Designing a minibinder against a carboxyltransferase domain-containing protein

The target was a carboxyltransferase domain-containing protein from Micrococcaceae, possibly a single domain of it. Its site was a leucine-rich helical surface bordered by loops and a few charged residues.

Target sequence: MARNLGTLPLNGNTFPFSPTFTVVNVGSTAVRAIVSGADKMAVRKRVRALAQVLSTYDVPGLIRVVPTHDSLLVEFDPSLIEAPTLKRLVRLGDALASGP

Starting binder, 73 residues: MKEIRFKNKEDAEKFLKILRKYQPNARSYEGDNEIIIEIEFDSKRDFFRFMYDLMKAFDEDFTDEFIEKFFEQ

The two are predicted to dock like this:
Amino acid sequence: MARNLGTLPLNGNTFPFSPTFTVVNVGSTAVRAIVSGADKMAVRKRVRALAQVLSTYDVPGLIRVVPTHDSLLVEFDPSLIEAPTLKRLVRLGDALASGP
Amino acid sequence: MKEIRFKNKEDAEKFLKILRKYQPNARSYEGDNEIIIEIEFDSKRDFFRFMYDLMKAFDEDFTDEFIEKFFEQ
Repeated sequence: MARNLGTLPLNGNTFPFSPTFTVVNVGSTAVRAIVSGADKMAVRKRVRALAQVLSTYDVPGLIRVVPTHDSLLVEFDPSLIEAPTLKRLVRLGDALASGP
Repeated sequence: MKEIRFKNKEDAEKFLKILRKYQPNARSYEGDNEIIIEIEFDSKRDFFRFMYDLMKAFDEDFTDEFIEKFFEQ
């Protein structure tokens, strides 16, 4: 049976969740996406893929992305986008970069 | 092609207005006590921008459910 939107609220945990991916606040103008895993090459590839998605898709309020070996710092303008919304878009970007 | 189903006509019309910014020929259809909107994006860029607009217009419960359903299909 297909789900019906608008009448059956779900907690934020129904969003595609990856236990090896977290997004945390960094001050008031950035968030950091952190990728964990034993395979350092896979971790680095996942970080790079996310950076490419976010850089390419012209997210309103996103200023820049700064990758490290296991994380991506995402700087934003809080007058244009709220941190909780950006975190959800970052998680969506990871899901799109990792999907078929 | 993916489908989203609504019980509330007001929500369906609001969703469709946003969708038409990216899919101008989008239409709604009525089924058994529900409204069905078919979704097909030409690019990931359009989908990402659509999601930004959707998140501004609808609450988190709605947009989280939409995302879950989008990835299920």

The binder's second helix lay against target Tyr57, Leu89, Leu92 and Leu96, while its third reached target Leu5, Phe15 and Arg88. All structures and binding changes here were computed predictions, not laboratory observations. Each mutant was made from the best design so far, and its swaps were kept only where stated.

The first mutant, Glu34Asp + Lys69His, changed two binder residues without steady target contacts. Predicted affinity stayed about the same. His69 reached target Met1, apparently to little effect, and Asp34 remained off the interface.

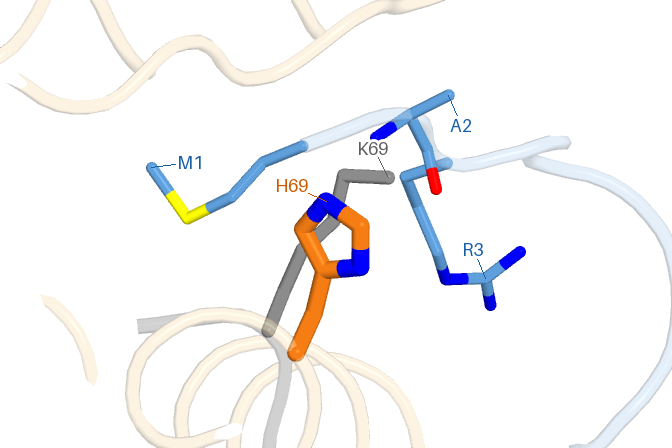
Lys69His is shown near target Met1, Ala2 and Arg3, with the old side chain gray, the new one orange and target residues blue. Dashes in these pictures mark polar contacts in a single prediction; the description keeps to bonds found in a majority of the models.

In Arg45Lys + Glu68Tyr + Lys69Tyr, the arginine had rested on target Tyr57, the glutamate had grazed target Leu10, and the lysine had no regular partner. This mutant was predicted to bind more tightly and was kept. Lys45 stayed on target Tyr57, Tyr68 met target Leu8, and Tyr69 made no lasting contact. The added nonpolar packing may have helped, but no swap was tested alone.

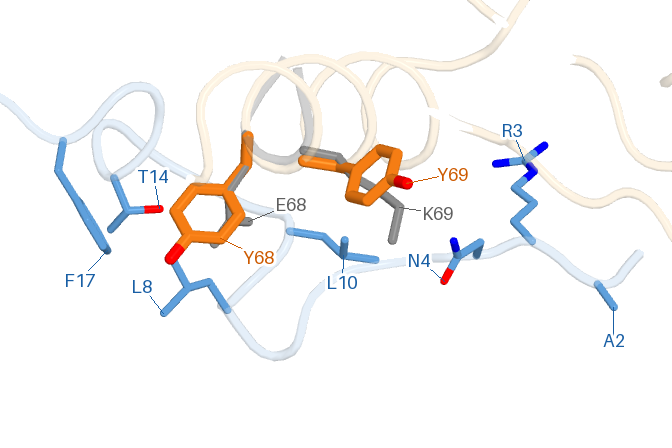
Glu68Tyr and Lys69Tyr appear near target Arg3, Leu8 and Leu10.

Glu3Arg + Ile67Met altered a first-strand residue with no steady contact and a third-helix residue touching target Phe15. Predicted affinity increased, and both swaps were carried forward. Binder Arg3 lay against target Ala2 and formed a backbone-to-backbone hydrogen bond with target Arg3, while the flexible Met67 spanned target Phe15 and Leu92. Either could explain the gain.

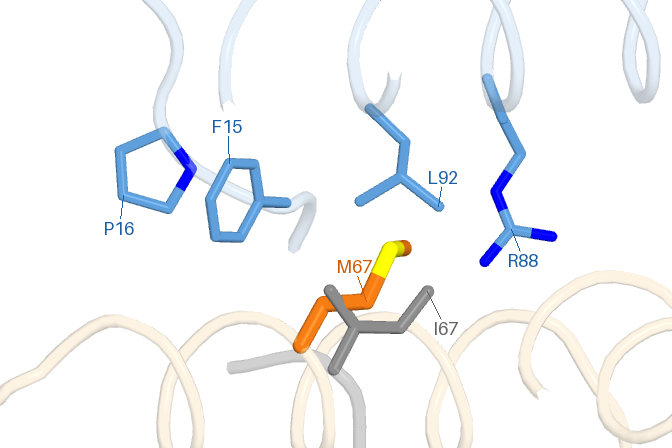
Ile67Met is shown with target Phe15, Pro16, Arg88 and Leu92.

Next came Arg49Asn + Tyr69Ser + Phe71Met. Arg49 had brushed target Tyr57 and Asp58, Tyr69 by now contacted target Met1 and Arg3, and Phe71 covered target Phe15, Leu92, Ala95 and Leu96. Predicted affinity decreased. The binder shifted, Ser69 met target Leu8 instead, and Met71 lost target Phe15, leaving several possible causes.

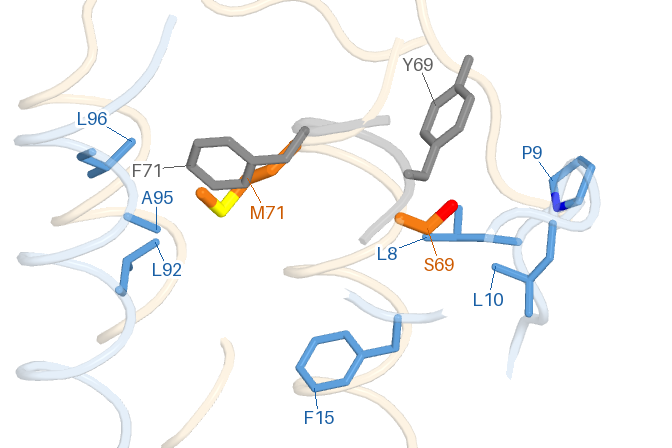
Tyr69Ser and Phe71Met appear with target Leu8, Phe15, Leu92 and Leu96.

Tyr52Val + Met55Glu + Phe71Ile replaced that same phenylalanine, a tyrosine on target Pro60, Thr85 and Leu89, and a methionine on target Arg88 and Leu89. The mutant was predicted to bind far more weakly. No reliable bound arrangement emerged. Shrinking two aromatic side chains while placing a charge beside a leucine plausibly disrupted the hydrophobic interface.

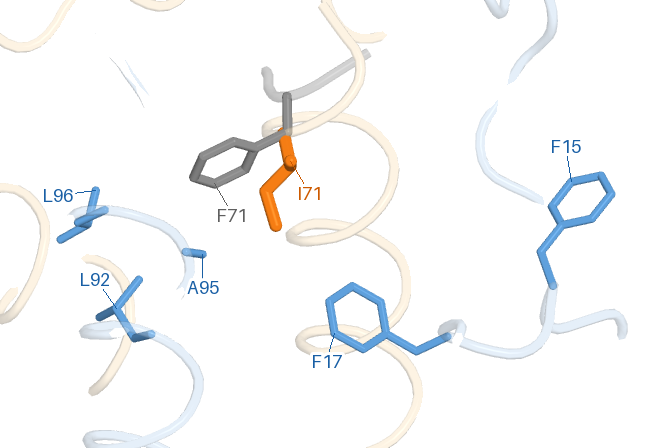
Phe71Ile is drawn with target Phe15, Leu92, Ala95 and Leu96.

Tyr52Trp + Phe62Met enlarged that tyrosine and replaced a ring lying on target Leu5. Predicted affinity decreased sharply. Trp52 contacted target Val59, Pro60, Ile81 and Leu89, whereas Met62 scarcely reached target Leu5. The bulkier ring may have fitted poorly, or the loosened leucine contact may have mattered.

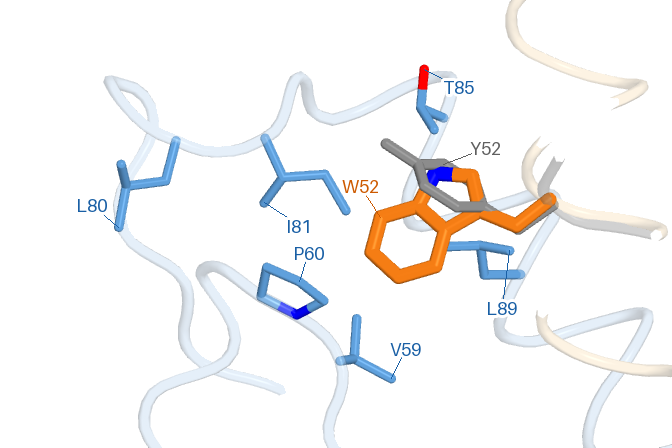
Tyr52Trp is shown among target Val59, Pro60, Ile81 and Leu89.

Asp64Trp replaced a third-helix residue that touched target Thr14 and formed a salt bridge with target Arg88. This swap alone brought a large decrease in predicted affinity, and the binder could not be placed with confidence. Loss of the charge pair, the bulk of tryptophan, or both were probably responsible.

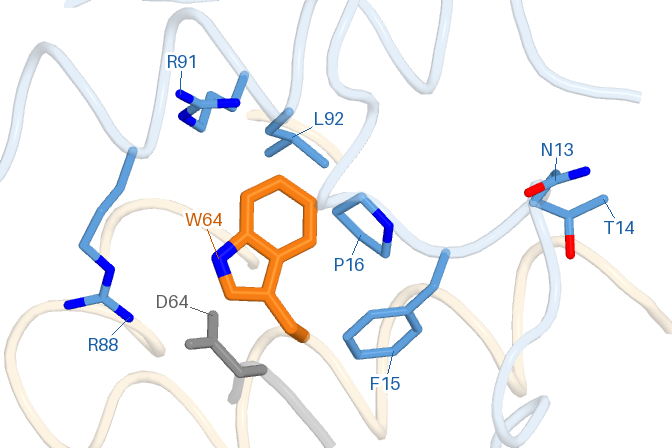
Asp64Trp appears near target Thr14, Phe15 and Arg88.

Lys45Arg restored the starting residue where lysine had leaned on target Tyr57 and hydrogen-bonded to the backbone of target Thr56. Predicted binding was essentially unchanged. Arginine kept the packing and exchanged the hydrogen bond for a salt bridge with target Asp58, seemingly an even trade.

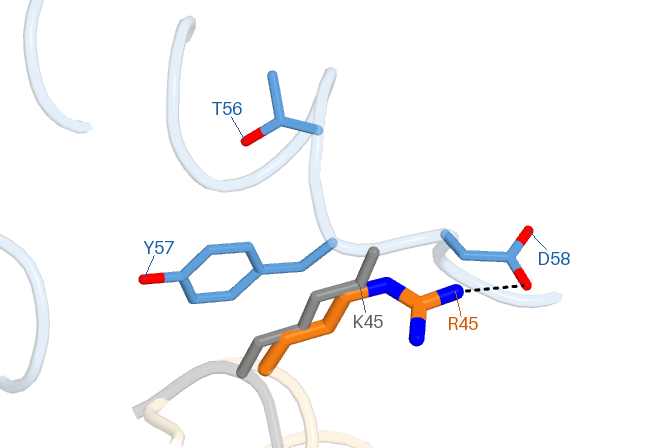
Lys45Arg is shown beside target Thr56, Tyr57 and Asp58.

In Lys44Tyr, the lysine had lain against target Tyr57 and Leu96 and hydrogen-bonded to the target backbone at Leu96, Gly99 and Pro100. The mutant was predicted to bind more weakly. Tyrosine preserved the packing but none of those bonds, suggesting that a flexible, charged donor better suited this end of the target chain.

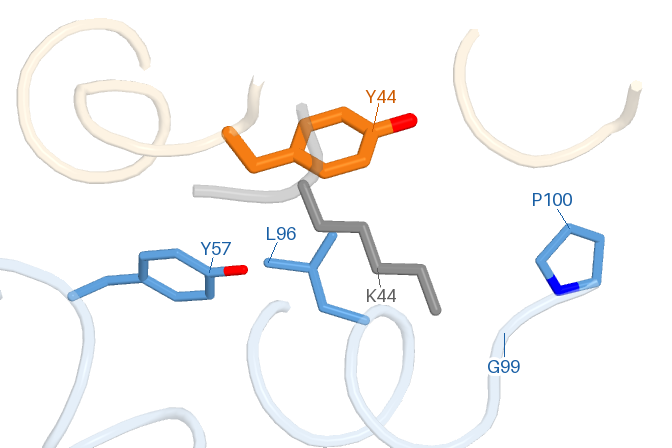
Lys44Tyr is drawn with target Tyr57, Leu96, Gly99 and Pro100.

Phe47Tyr + Phe48Tyr added hydroxyls to two second-helix rings, the first on target Leu96 and the second among target Tyr57, Val59, Leu89, Leu92 and Leu96. Predicted affinity decreased. Both rings kept their partners, and Tyr48 even hydrogen-bonded to the backbone of target Leu89. Burying polar groups may have cost more than that bond repaid.

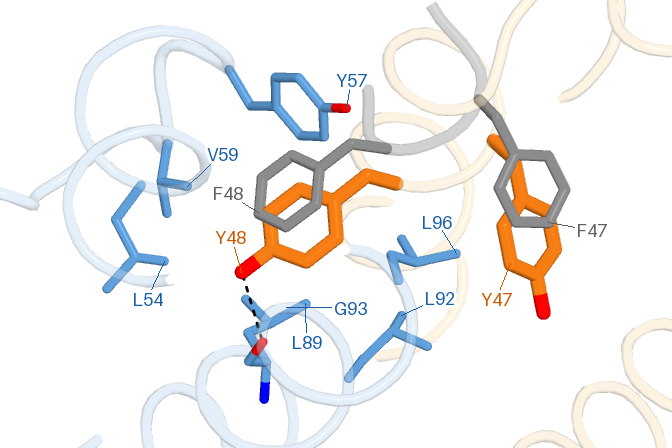
Phe47Tyr and Phe48Tyr appear with target Tyr57, Leu89, Leu92 and Leu96.

Phe71Met was then made alone, replacing the ring on target Phe15, Leu92, Ala95 and Leu96. Predicted affinity hardly moved. Methionine held all of these but Phe15, so the earlier loss with this swap probably involved Arg49Asn, Tyr69Ser or the combination.

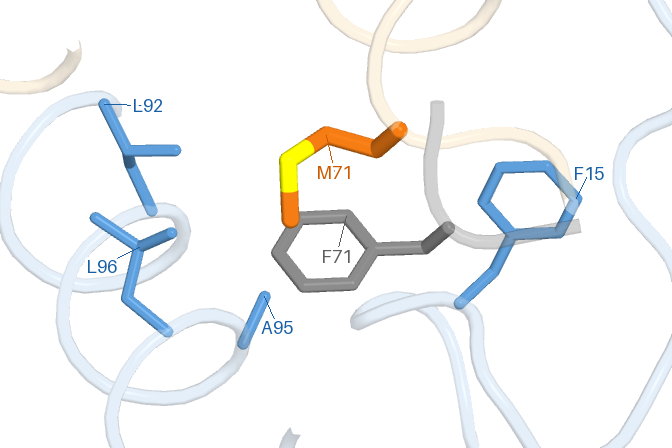
Phe71Met is shown with target Phe15, Leu92, Ala95 and Leu96.

Glu65Asp + Tyr69Arg changed a glutamate resting on target Leu8 and a tyrosine that touched target Arg3 and hydrogen-bonded to the backbone of target Met1. Weaker binding was predicted. The shorter Asp65 only skimmed target Leu8 and Leu10, and Arg69 found no stable partner, perhaps repelled by target Arg3. Either loss could have contributed.

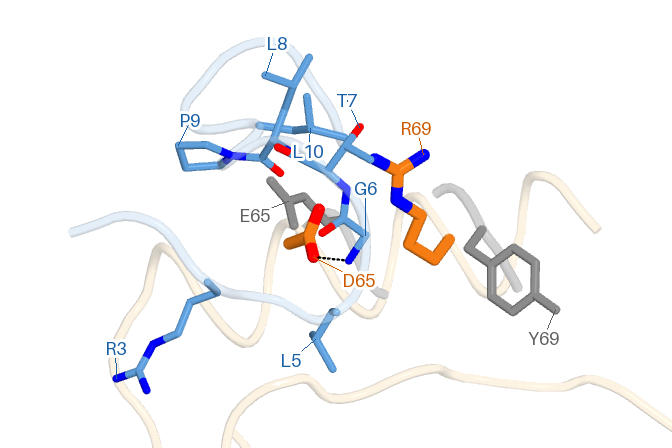
Glu65Asp and Tyr69Arg appear near target Arg3, Leu8 and Leu10.

Arg49Phe replaced the second-helix arginine that had only lightly touched target Tyr57 and Asp58. The mutant was predicted to bind far more tightly and became the best design so far. Phe49 settled against target Tyr57 and Val59, probably covering nonpolar surface that the charged side chain had used poorly.

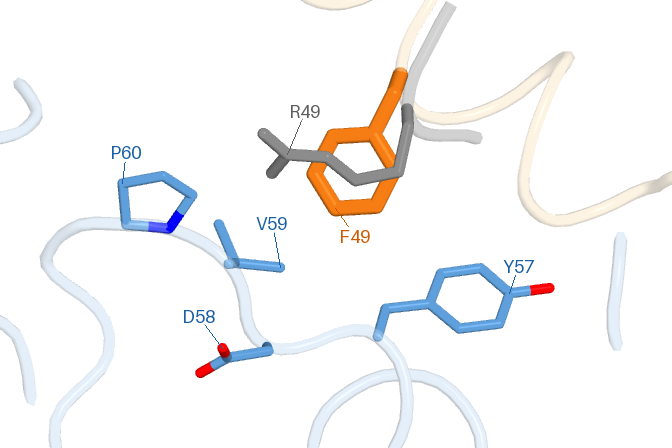
Arg49Phe is shown beside target Tyr57, Asp58, Val59 and Pro60.

Met67His + Tyr68Ser + Phe71Met altered the third helix, where the methionine touched target Phe15 and Leu92, the tyrosine target Leu10, and the phenylalanine its usual patch. Predicted affinity decreased greatly. His67 kept the same partners, but Ser68 left target Leu10 and Met71 made no steady contact. Since Phe71Met alone had been tolerated earlier, the polar swaps or their combination with it were the likelier cause.

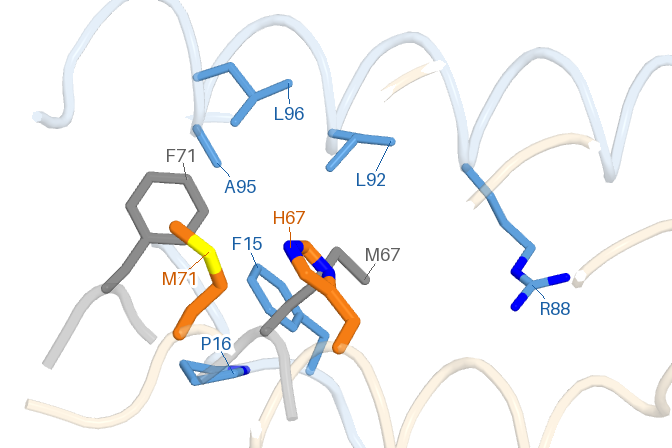
Met67His and Phe71Met are drawn with target Phe15, Leu92 and Leu96.

Phe70Leu changed a third-helix residue with no consistent target contact. The mutant was predicted to bind more weakly. Leucine made none either, so direct contacts did not explain the result. Binder Met67 lost target Leu92, hinting that the ring had helped position the helix.

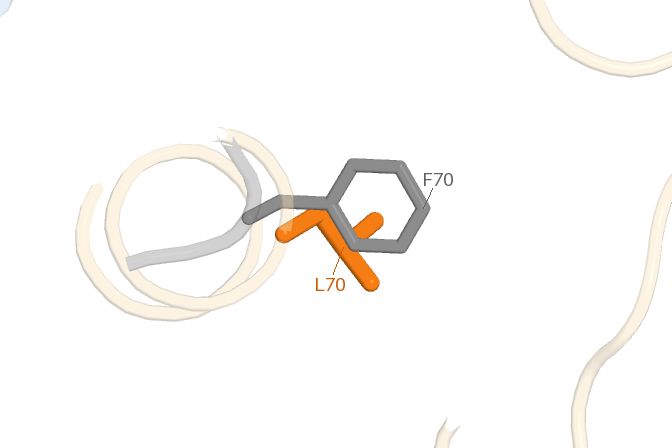
Phe70Leu is shown with no target residue close enough to draw.

Phe71Leu + Glu72Ser replaced the ring on target Phe15, Leu92, Ala95 and Leu96, along with a loop residue lacking a steady partner. Predicted affinity remained similar. Leu71 retained only target Phe15, which Ser72 also grazed. New contacts from the binder's first strand to target Thr7 and Leu8 may have compensated.

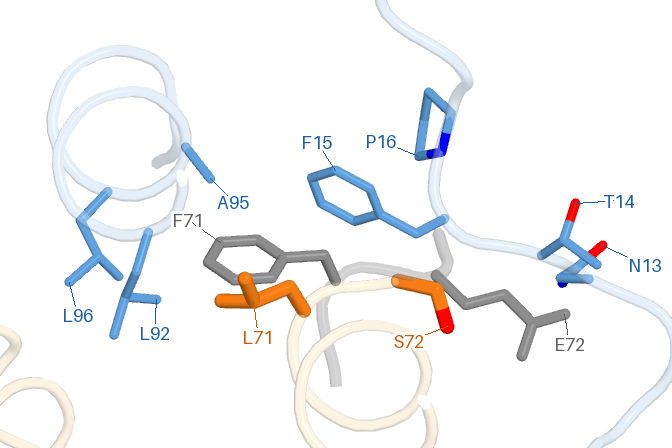
Phe71Leu and Glu72Ser appear near target Phe15, Leu92 and Leu96.

Ile39Val + Phe71Leu paired the same ring swap with one in the third strand, off the interface. There was no appreciable change in predicted binding. Val39 made no steady contact and Leu71 only brushed target Leu92, Ala95 and Leu96, suggesting that close packing there was dispensable.

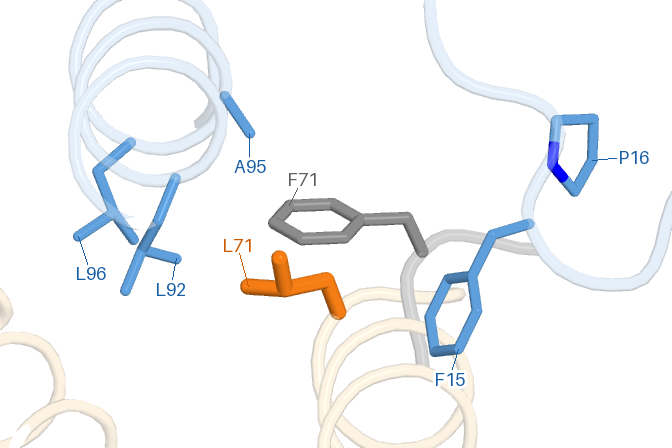
Phe71Leu is shown with target Phe15, Leu92, Ala95 and Leu96.

The best design overall carried Glu3Arg + Arg45Lys + Arg49Phe + Ile67Met + Glu68Tyr + Lys69Tyr. It was predicted to bind far more tightly than the starting binder, with a confidently modelled interface.

Final sequence: MKRIRFKNKEDAEKFLKILRKYQPNARSYEGDNEIIIEIEFDSKKDFFFFMYDLMKAFDEDFTDEFMYYFFEQ

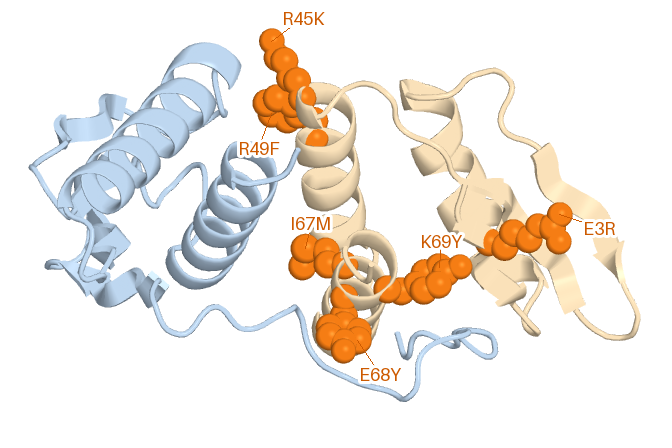
The final complex is shown with the target pale blue, the binder pale orange and side chains that differ from the start as orange spheres.

The predictions favored a hydrophobic second helix, with binder Phe47, Phe48, Met51, Tyr52 and Met55 covering the surface around target Leu89, Leu92 and Leu96. Binder Phe49, against target Tyr57 and Val59, gave the clearest single gain. Around this core they favored aspartate at binder position 64 to pair with target Arg88, lysine at 44 to bond with the target backbone, and lysine or arginine at 45. On the third helix, the preferred designs had Phe62, Met67 and Tyr68 against nonpolar target residues, plus Glu65 and Tyr69, although these were changed only in combinations. Binder position 71 accepted phenylalanine, methionine or leucine.

The predictions argued against tryptophan at binder position 64, tyrosine at 44 and trimming Phe70 to leucine. With less certainty about the individual swaps, they also disfavored resizing binder Tyr52 and putting hydroxyls or charges into the hydrophobic face.